Designing a nanobody against a Leifsonia aquatica helix-turn-helix protein

The target is a DNA-binding helix-turn-helix protein from Leifsonia aquatica: MARTALTDDERAVGVRLGEALRQRRGIAQLSREGVARDAHISVETLRKAEQGHSPAISFLVLHRICRTLGLSLDALAQTLTEPVEDID

The starting nanobody, numbered sequentially rather than by an antibody scheme: QVQLVESGGGLVQPRGSLRLSCAASGFTFSEAVMSWYRQAPGKEREMVSTISPSGRLTNYSDSVKGRFTISRDNAKNTVYLHMNSLKPEDTAVYYCNANTDNEQPWGQGTQVTVSS

Co-folded model of the target and the binder:
């Protein structure tokens, strides 16, 4: 089965990721243009990620963005994943 | 035990220069975005400048562009604000701020007064 559109799960992950990146950049008071340049990506790539449209963003790209924003990948991952619940 | 200690404030004549320092401890300084904010009497705290963990990316408020320079020395865990061409409207308490994973700690502030 070929996909041409995001699933609901992929869309939810993209939204969480985008919110985390946008919030951290806002707190850091760094421009989108500057962060994109320092992370060696296009401004459009960063804009799409912040808008929630990049749930499958590559690890390397995500790492570059997070380094520029001072956000650890571990902290980001905690906001993206649901807790594993114990089952009796 | 995150600590940020600002120093270097004081009284200076218009068009003078001043260098502020902020010594940091209790976190991984080289991984944090560092910022300077200021608050004048009766005004809200405002961003002055920010610097990325590597020091390669900086940002400035429009009111200080071209006059102030932020820098950092990750070996000394210190961020600086070099202030040139000072004006009376630069009079404020200047605060150092770190943006870490868990906290956005603030220093106690250092007073800068520019008088005629």
């Amino acid at each position: 089965m070929a996909r041409t559109a995001l699933t609901d799960d992929e869309r939810a992950v993209g939204v969480r990721l985008g919110e985390a990146l946008r919030q951290r950049r806002g707190i850091a008071q760094l421009s989108r243009e500057g962060v994109a340049r320092d992370a060696h990506i296009s401004v459009e790539t960063l804009r799409k990620a912040e808008q929630g449209h990049s749930p499958a963003i590559s690890f390397l790209v995500l790492h570059r963005i997070c380094r520029t924003l001072g956000l650890s990948l571990d902290a980001l991952a905690q906001t993206l994943t649901e807790p594993v619940e114990d089952i009796d | 035990q995150v600590q940020l200690v600002e120093s270097g404030g004081g009284l200076v004549q218009p068009r003078g220069s001043l260098r502020l320092s902020c010594a940091a401890s209790g976190f991984t300084f080289s991984e944090a975005v560092m910022s300077w904010y200021r608050q004048a009497p009766g005004k809200e705290r405002e961003m002055v400048s920010t610097i990325s963990p590597s020091g390669r990316l900086t940002n400035y408020s429009d009111s200080v562009k071209g006059r102030f320079t932020i820098s950092r020395d990750n070996a000394k865990n210190t961020v600086y604000l070099h202030m040139n061409s000072l004006k009376p409207e630069d009079t404020a308490v200047y605060y150092c701020n770190a943006n870490t994973d868990n906290e956005q700690p603030w220093g106690q502030g250092t007073q800068v007064t520019v008088s005629s």

Every structure and binding effect described here is predicted by computation, not measured.

What does N99T, in the binder's CDR3, do? It improves predicted binding. N99 only grazes the target, whereas T99 packs against target R24 and I27, and binder Q104 also comes to rest on I27. Threonine's methyl group probably suits the nonpolar parts of these side chains. This mutant becomes the current lead.

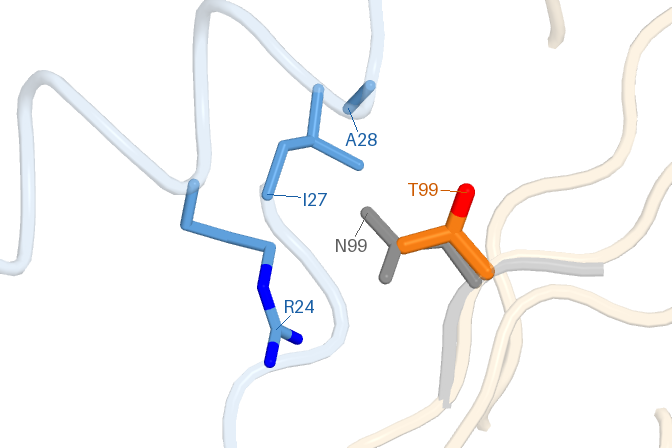
N99T beside target R24, I27 and A28, with the old side chain gray, the new one orange and the target blue. Here and below, any dashes link polar atoms that lie close in one sampled model; only those that persist from model to model count as bonds in the text.

How about T50S+R56G in CDR2? Predicted binding is essentially unchanged, so the lead stays. Serine keeps the hydrogen bond to the target's A28 backbone but loses target L30, which binder V33 and N59 pick up. Glycine removes a salt bridge to target D38, suggesting that this bridge is dispensable.

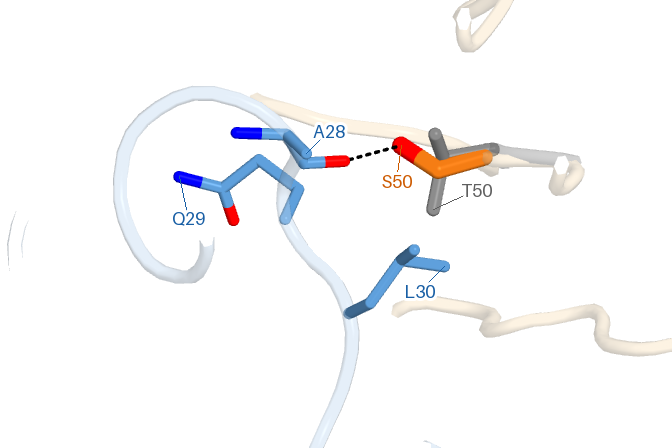
T50S beside target A28, Q29 and L30.

What follows from V33F+P53L, in CDR1 and CDR2? A large predicted loss. V33 sits against target A28 and L69, while P53 skims target R67, T68 and G70. Larger side chains may crowd these helix ends, but the mutant cannot be placed reliably, so its contacts are unknown.

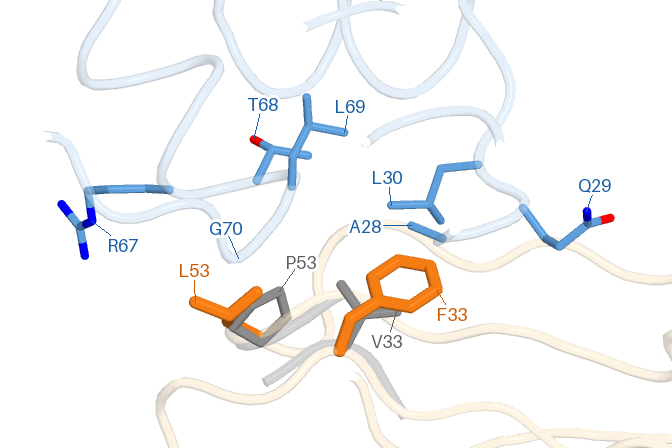
V33F+P53L overlaid on the lead's pose, near target A28, T68 and L69.

How does L57F+N59F+D101Y+Q104I fare, spanning CDR2 and CDR3? It is predicted to bind far worse, with no dependable pose. In the lead, D101 forms a salt bridge with target R24 and hydrogen bonds to target S72, while N59 bonds to the target's Q29 backbone. Aromatic rings are unlikely to reproduce these links, though no single swap can be blamed.

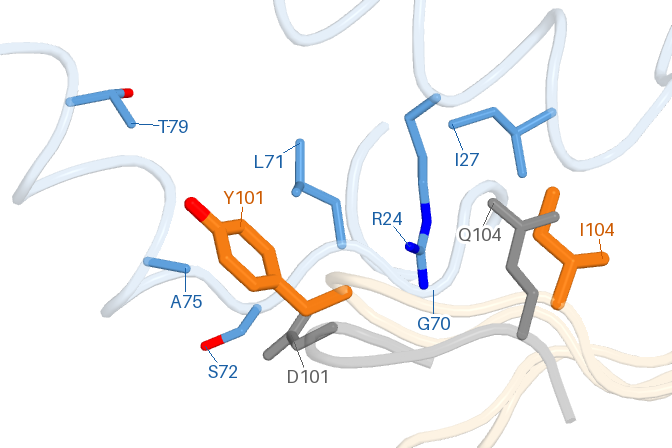
D101Y+Q104I near target R24, I27 and S72.

And E31S+V33F+T50Q+L57Q, in CDR1 and CDR2? Predicted binding is greatly reduced, and the complex is uncertain. E31 hardly meets the target, but V33, T50 and L57 together cover target A28 to L30, G34 and V35. Added bulk and polarity could both disturb that close fit.

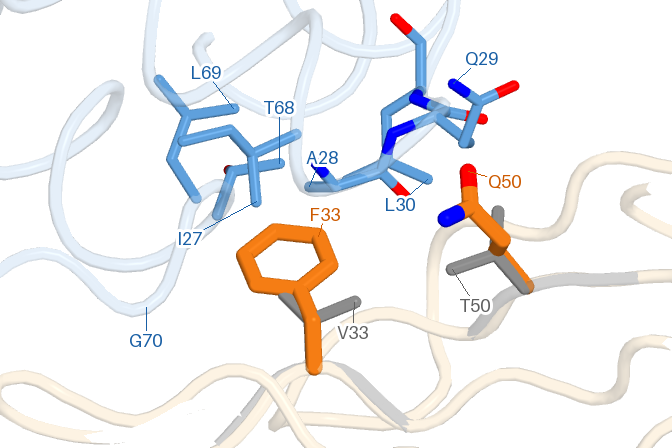
V33F+T50Q overlaid on the lead's pose, near target A28, Q29 and L30.

What does T50Y do alone? The predicted effect is strongly negative. T50 bonds to the target's A28 backbone and nestles against its Q29 and L30; tyrosine yields no trustworthy arrangement. Since serine is tolerated, this position probably has room only for something small.

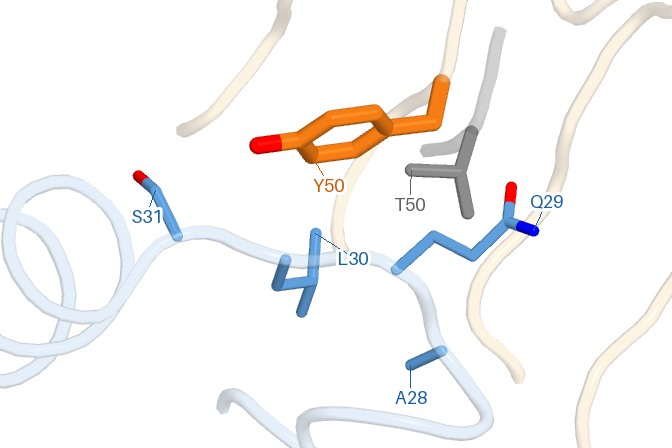
T50Y beside target A28, Q29, L30 and S31.

Where does V33F+L57A lead? To much worse predicted binding, without a settled pose. Alanine is probably too short to replace leucine against target L30, G34 and V35. Every mutant with V33F has done badly, which casts suspicion on the ring without isolating it.

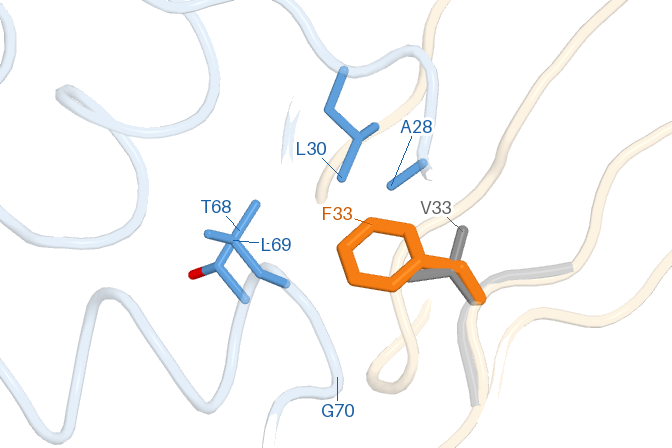
V33F overlaid on the lead's pose, near target A28, L30 and L69.

What about S52H+P53E+L57Q+D101N, in CDR2 and CDR3? The predicted loss is large. S52 and P53 merely brush the target around T68, but the other swaps remove leucine's nonpolar surface and the charge that pairs with target R24. With no credible structure, the cause stays open.

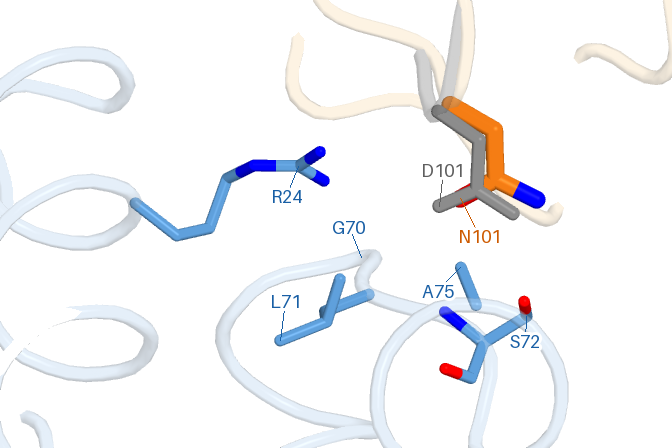
D101N overlaid on the lead's pose, near target R24 and S72.

How does CDR2 respond to L57T+N59V? Predicted binding is reduced. T57 retains target G34 and meets D38, but gives up L30 and V35. V59 touches target L30, yet its side chain cannot make asparagine's hydrogen bond to the Q29 backbone, a plausible cost. Binder T99 also leaves target I27.

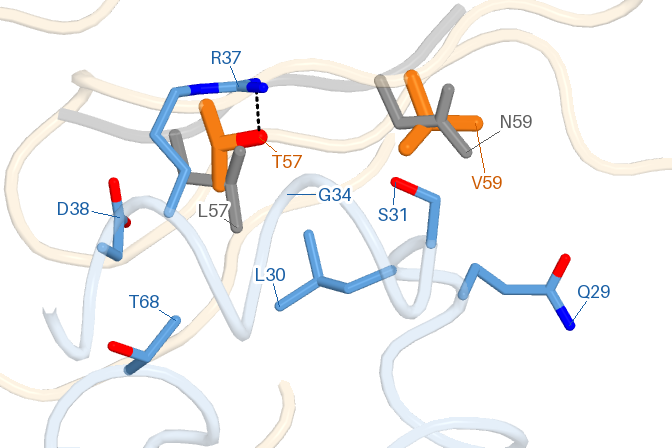
L57T+N59V near target Q29, L30, G34 and D38.

What comes of L57I+T100R, in CDR2 and CDR3? A predicted gain, making this the current lead. I57 trades target L30 and V35 for D38, and R100 loses T100's backbone hydrogen bond to target R24. Binder D101 now bonds through its own backbone to target R24 and the G70 backbone, and no longer makes the salt bridge. The swapped residues' contacts do not explain the gain; this neighboring rearrangement might.

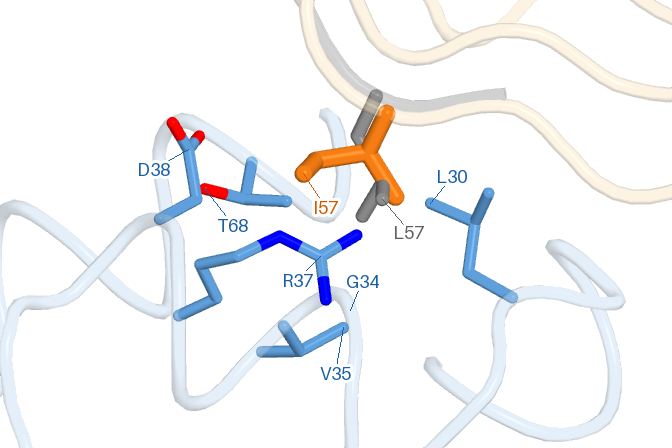
L57I near target L30, G34, V35 and D38.

Does the conservative CDR3 swap D101E matter? Yes, the mutant is predicted to bind worse. Glutamate keeps the bonds to target R24, G70 and the S72 side chain, but loses the bond to the S72 backbone and the packing against A75. The charge is identical, so the extra length is the likely problem.

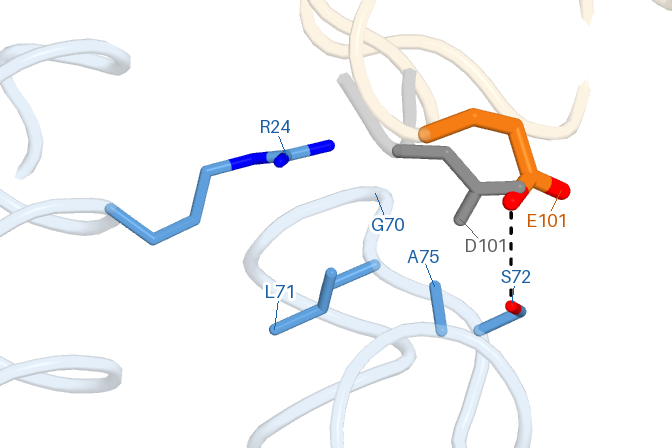
D101E beside target R24, G70, S72 and A75.

What happens with T50S+S52L+I57Y+N102D, in CDR2 and CDR3? Predicted binding falls sharply, and no convincing complex emerges. S52 lies close to target L30 and T68, I57 rests on target G34 and D38, and N102 grazes target R24. Given the earlier tolerance of T50S, bulk at 52 or 57 is a reasonable suspect, although N102D could contribute.

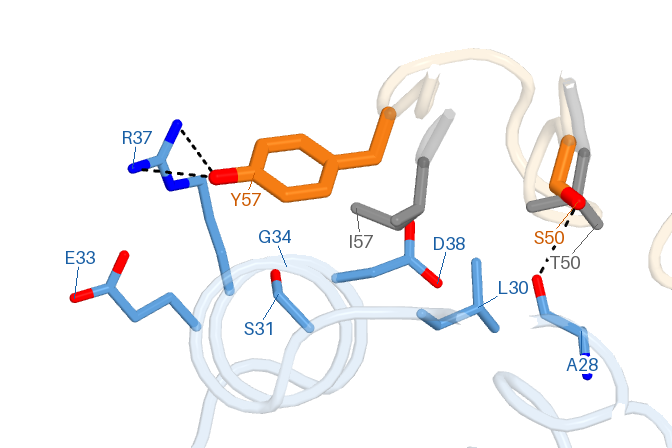
T50S+I57Y near target A28, L30, G34 and D38.

How does E31L+S54R+N59G+D101L do, across all three CDRs? Its predicted effect is negative. Position 31 remains marginal. R54 gains a salt bridge to target D38 but lies against the like-charged target R67. G59 and L101 hold no lasting contact, forfeiting hydrogen bonds to target Q29, R24, G70 and S72. Those losses apparently outweigh the additions, which include a bond from binder T99's backbone to target R24.

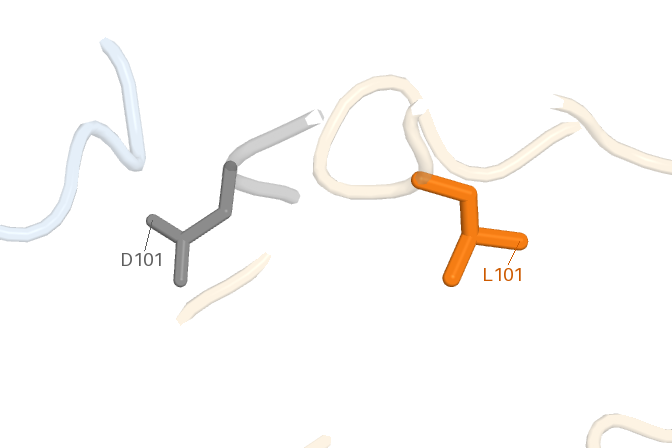
D101L with the earlier binder overlaid on the new pose and no target residue near enough to draw.

And P53I+S54G+R56T+N102D, mostly in CDR2? This mutant is predicted to bind far worse. In the lead, P53 rests on target T68 and R56 pairs with target D38. Removing proline while adding glycine may loosen the loop, but there is no reliable pose to check, and N102D again remains a candidate.

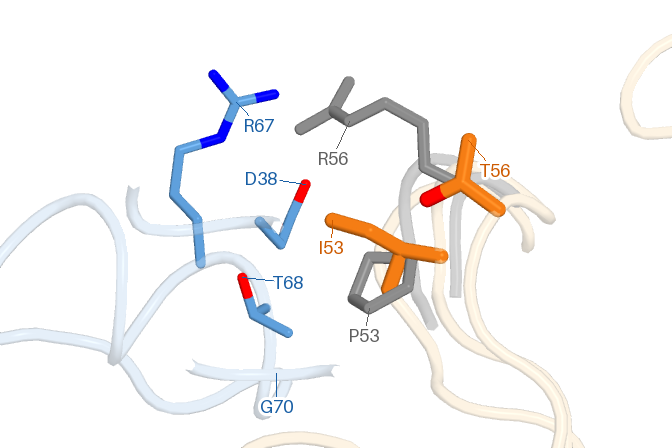
P53I+R56T near target D38, R67 and T68.

What does T99Q change in CDR3? Predicted binding stays about level, and the lead is retained. Glutamine exchanges packing against target R24 for packing against I27 and hydrogen bonds to the I27 and A28 backbone. Binder Q104 loses target I27, so gains and losses seem to cancel.

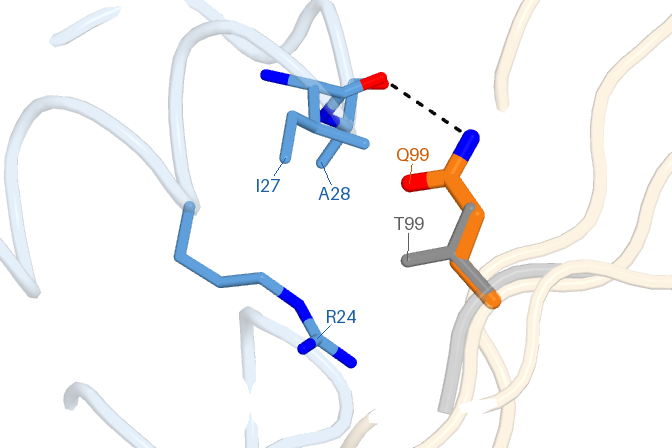
T99Q beside target R24, I27 and A28.

What of N59D+D101E, in CDR2 and CDR3? The result is a predicted loss. Aspartate lacks asparagine's hydrogen bond donor, and the link to the target's Q29 backbone disappears. E101 keeps its backbone bonds but loses target S72 and A75. D101E is unfavorable alone, so the share due to N59D is unclear.

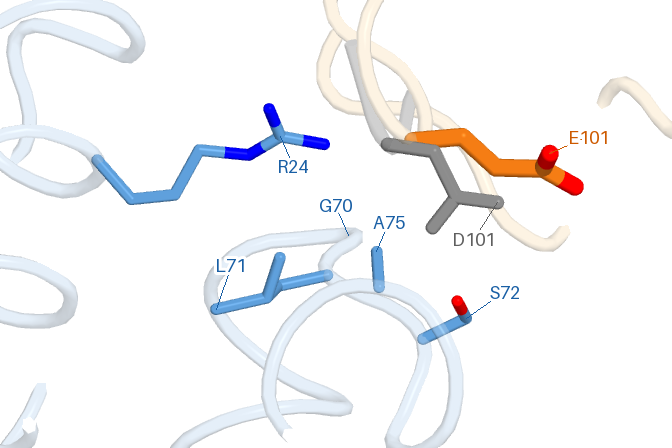
D101E near target R24, G70, S72 and A75.

How does S52A+I57L+T99Q+N102W fare, in CDR2 and CDR3? It is predicted to bind better and becomes the current lead. Where N102 only skimmed target R24, W102 spreads over target A20, Q23, R24, I27, L71 and T79. L57 regains target L30 and V35, Q99 hydrogen bonds to target R24 and I27, and A52 stays peripheral, while binder S54 gains a bond to target D38. Tryptophan covering a largely nonpolar patch is an appealing explanation, but no mutant isolates it.

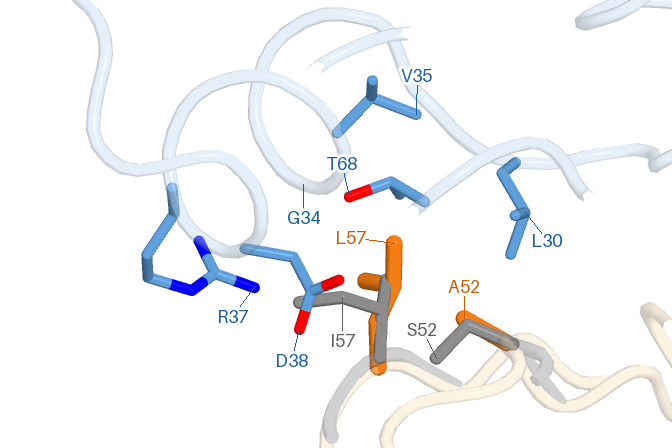
S52A+I57L near target L30, V35, D38 and T68.

The best design overall carries S52A+N99Q+T100R+N102W, with leucine restored at 57, and is predicted to bind far better than the start, in a confidently modelled complex: QVQLVESGGGLVQPRGSLRLSCAASGFTFSEAVMSWYRQAPGKEREMVSTIAPSGRLTNYSDSVKGRFTISRDNAKNTVYLHMNSLKPEDTAVYYCNAQRDWEQPWGQGTQVTVSS

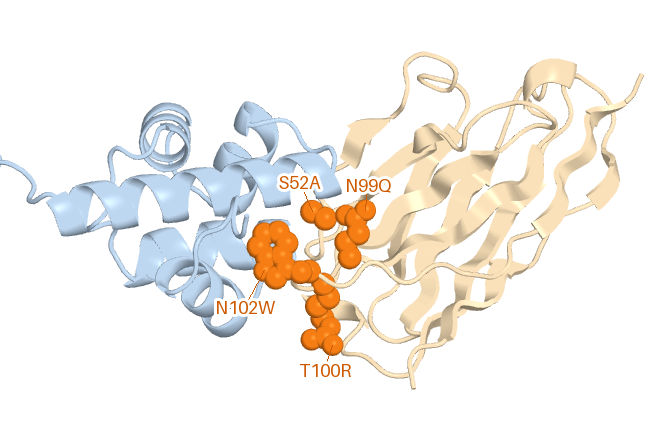
The final complex, with the target pale blue, the binder pale orange and side chains that differ from the start as orange spheres.

What, then, does this target want? In CDR3, the predictions favor aspartate at 101 to hydrogen bond with the target's G70 to S72 loop, threonine or glutamine at 99 beside target R24 and I27, and probably tryptophan at 102. In CDR1 and CDR2, they favor compact valine at 33, a small hydroxyl side chain at 50 and asparagine at 59, the latter two bonding to the target's A28 and Q29 backbone. Leucine or isoleucine at 57 suits the target helix around G34.

The predictions argue against tyrosine at 50 and a longer acid at 101. Less certainly, because those swaps come in groups, they also discourage phenylalanine at 33, bulk at 52, polar or aromatic residues at 57, aspartate at 102, and replacing binder P53 or N59.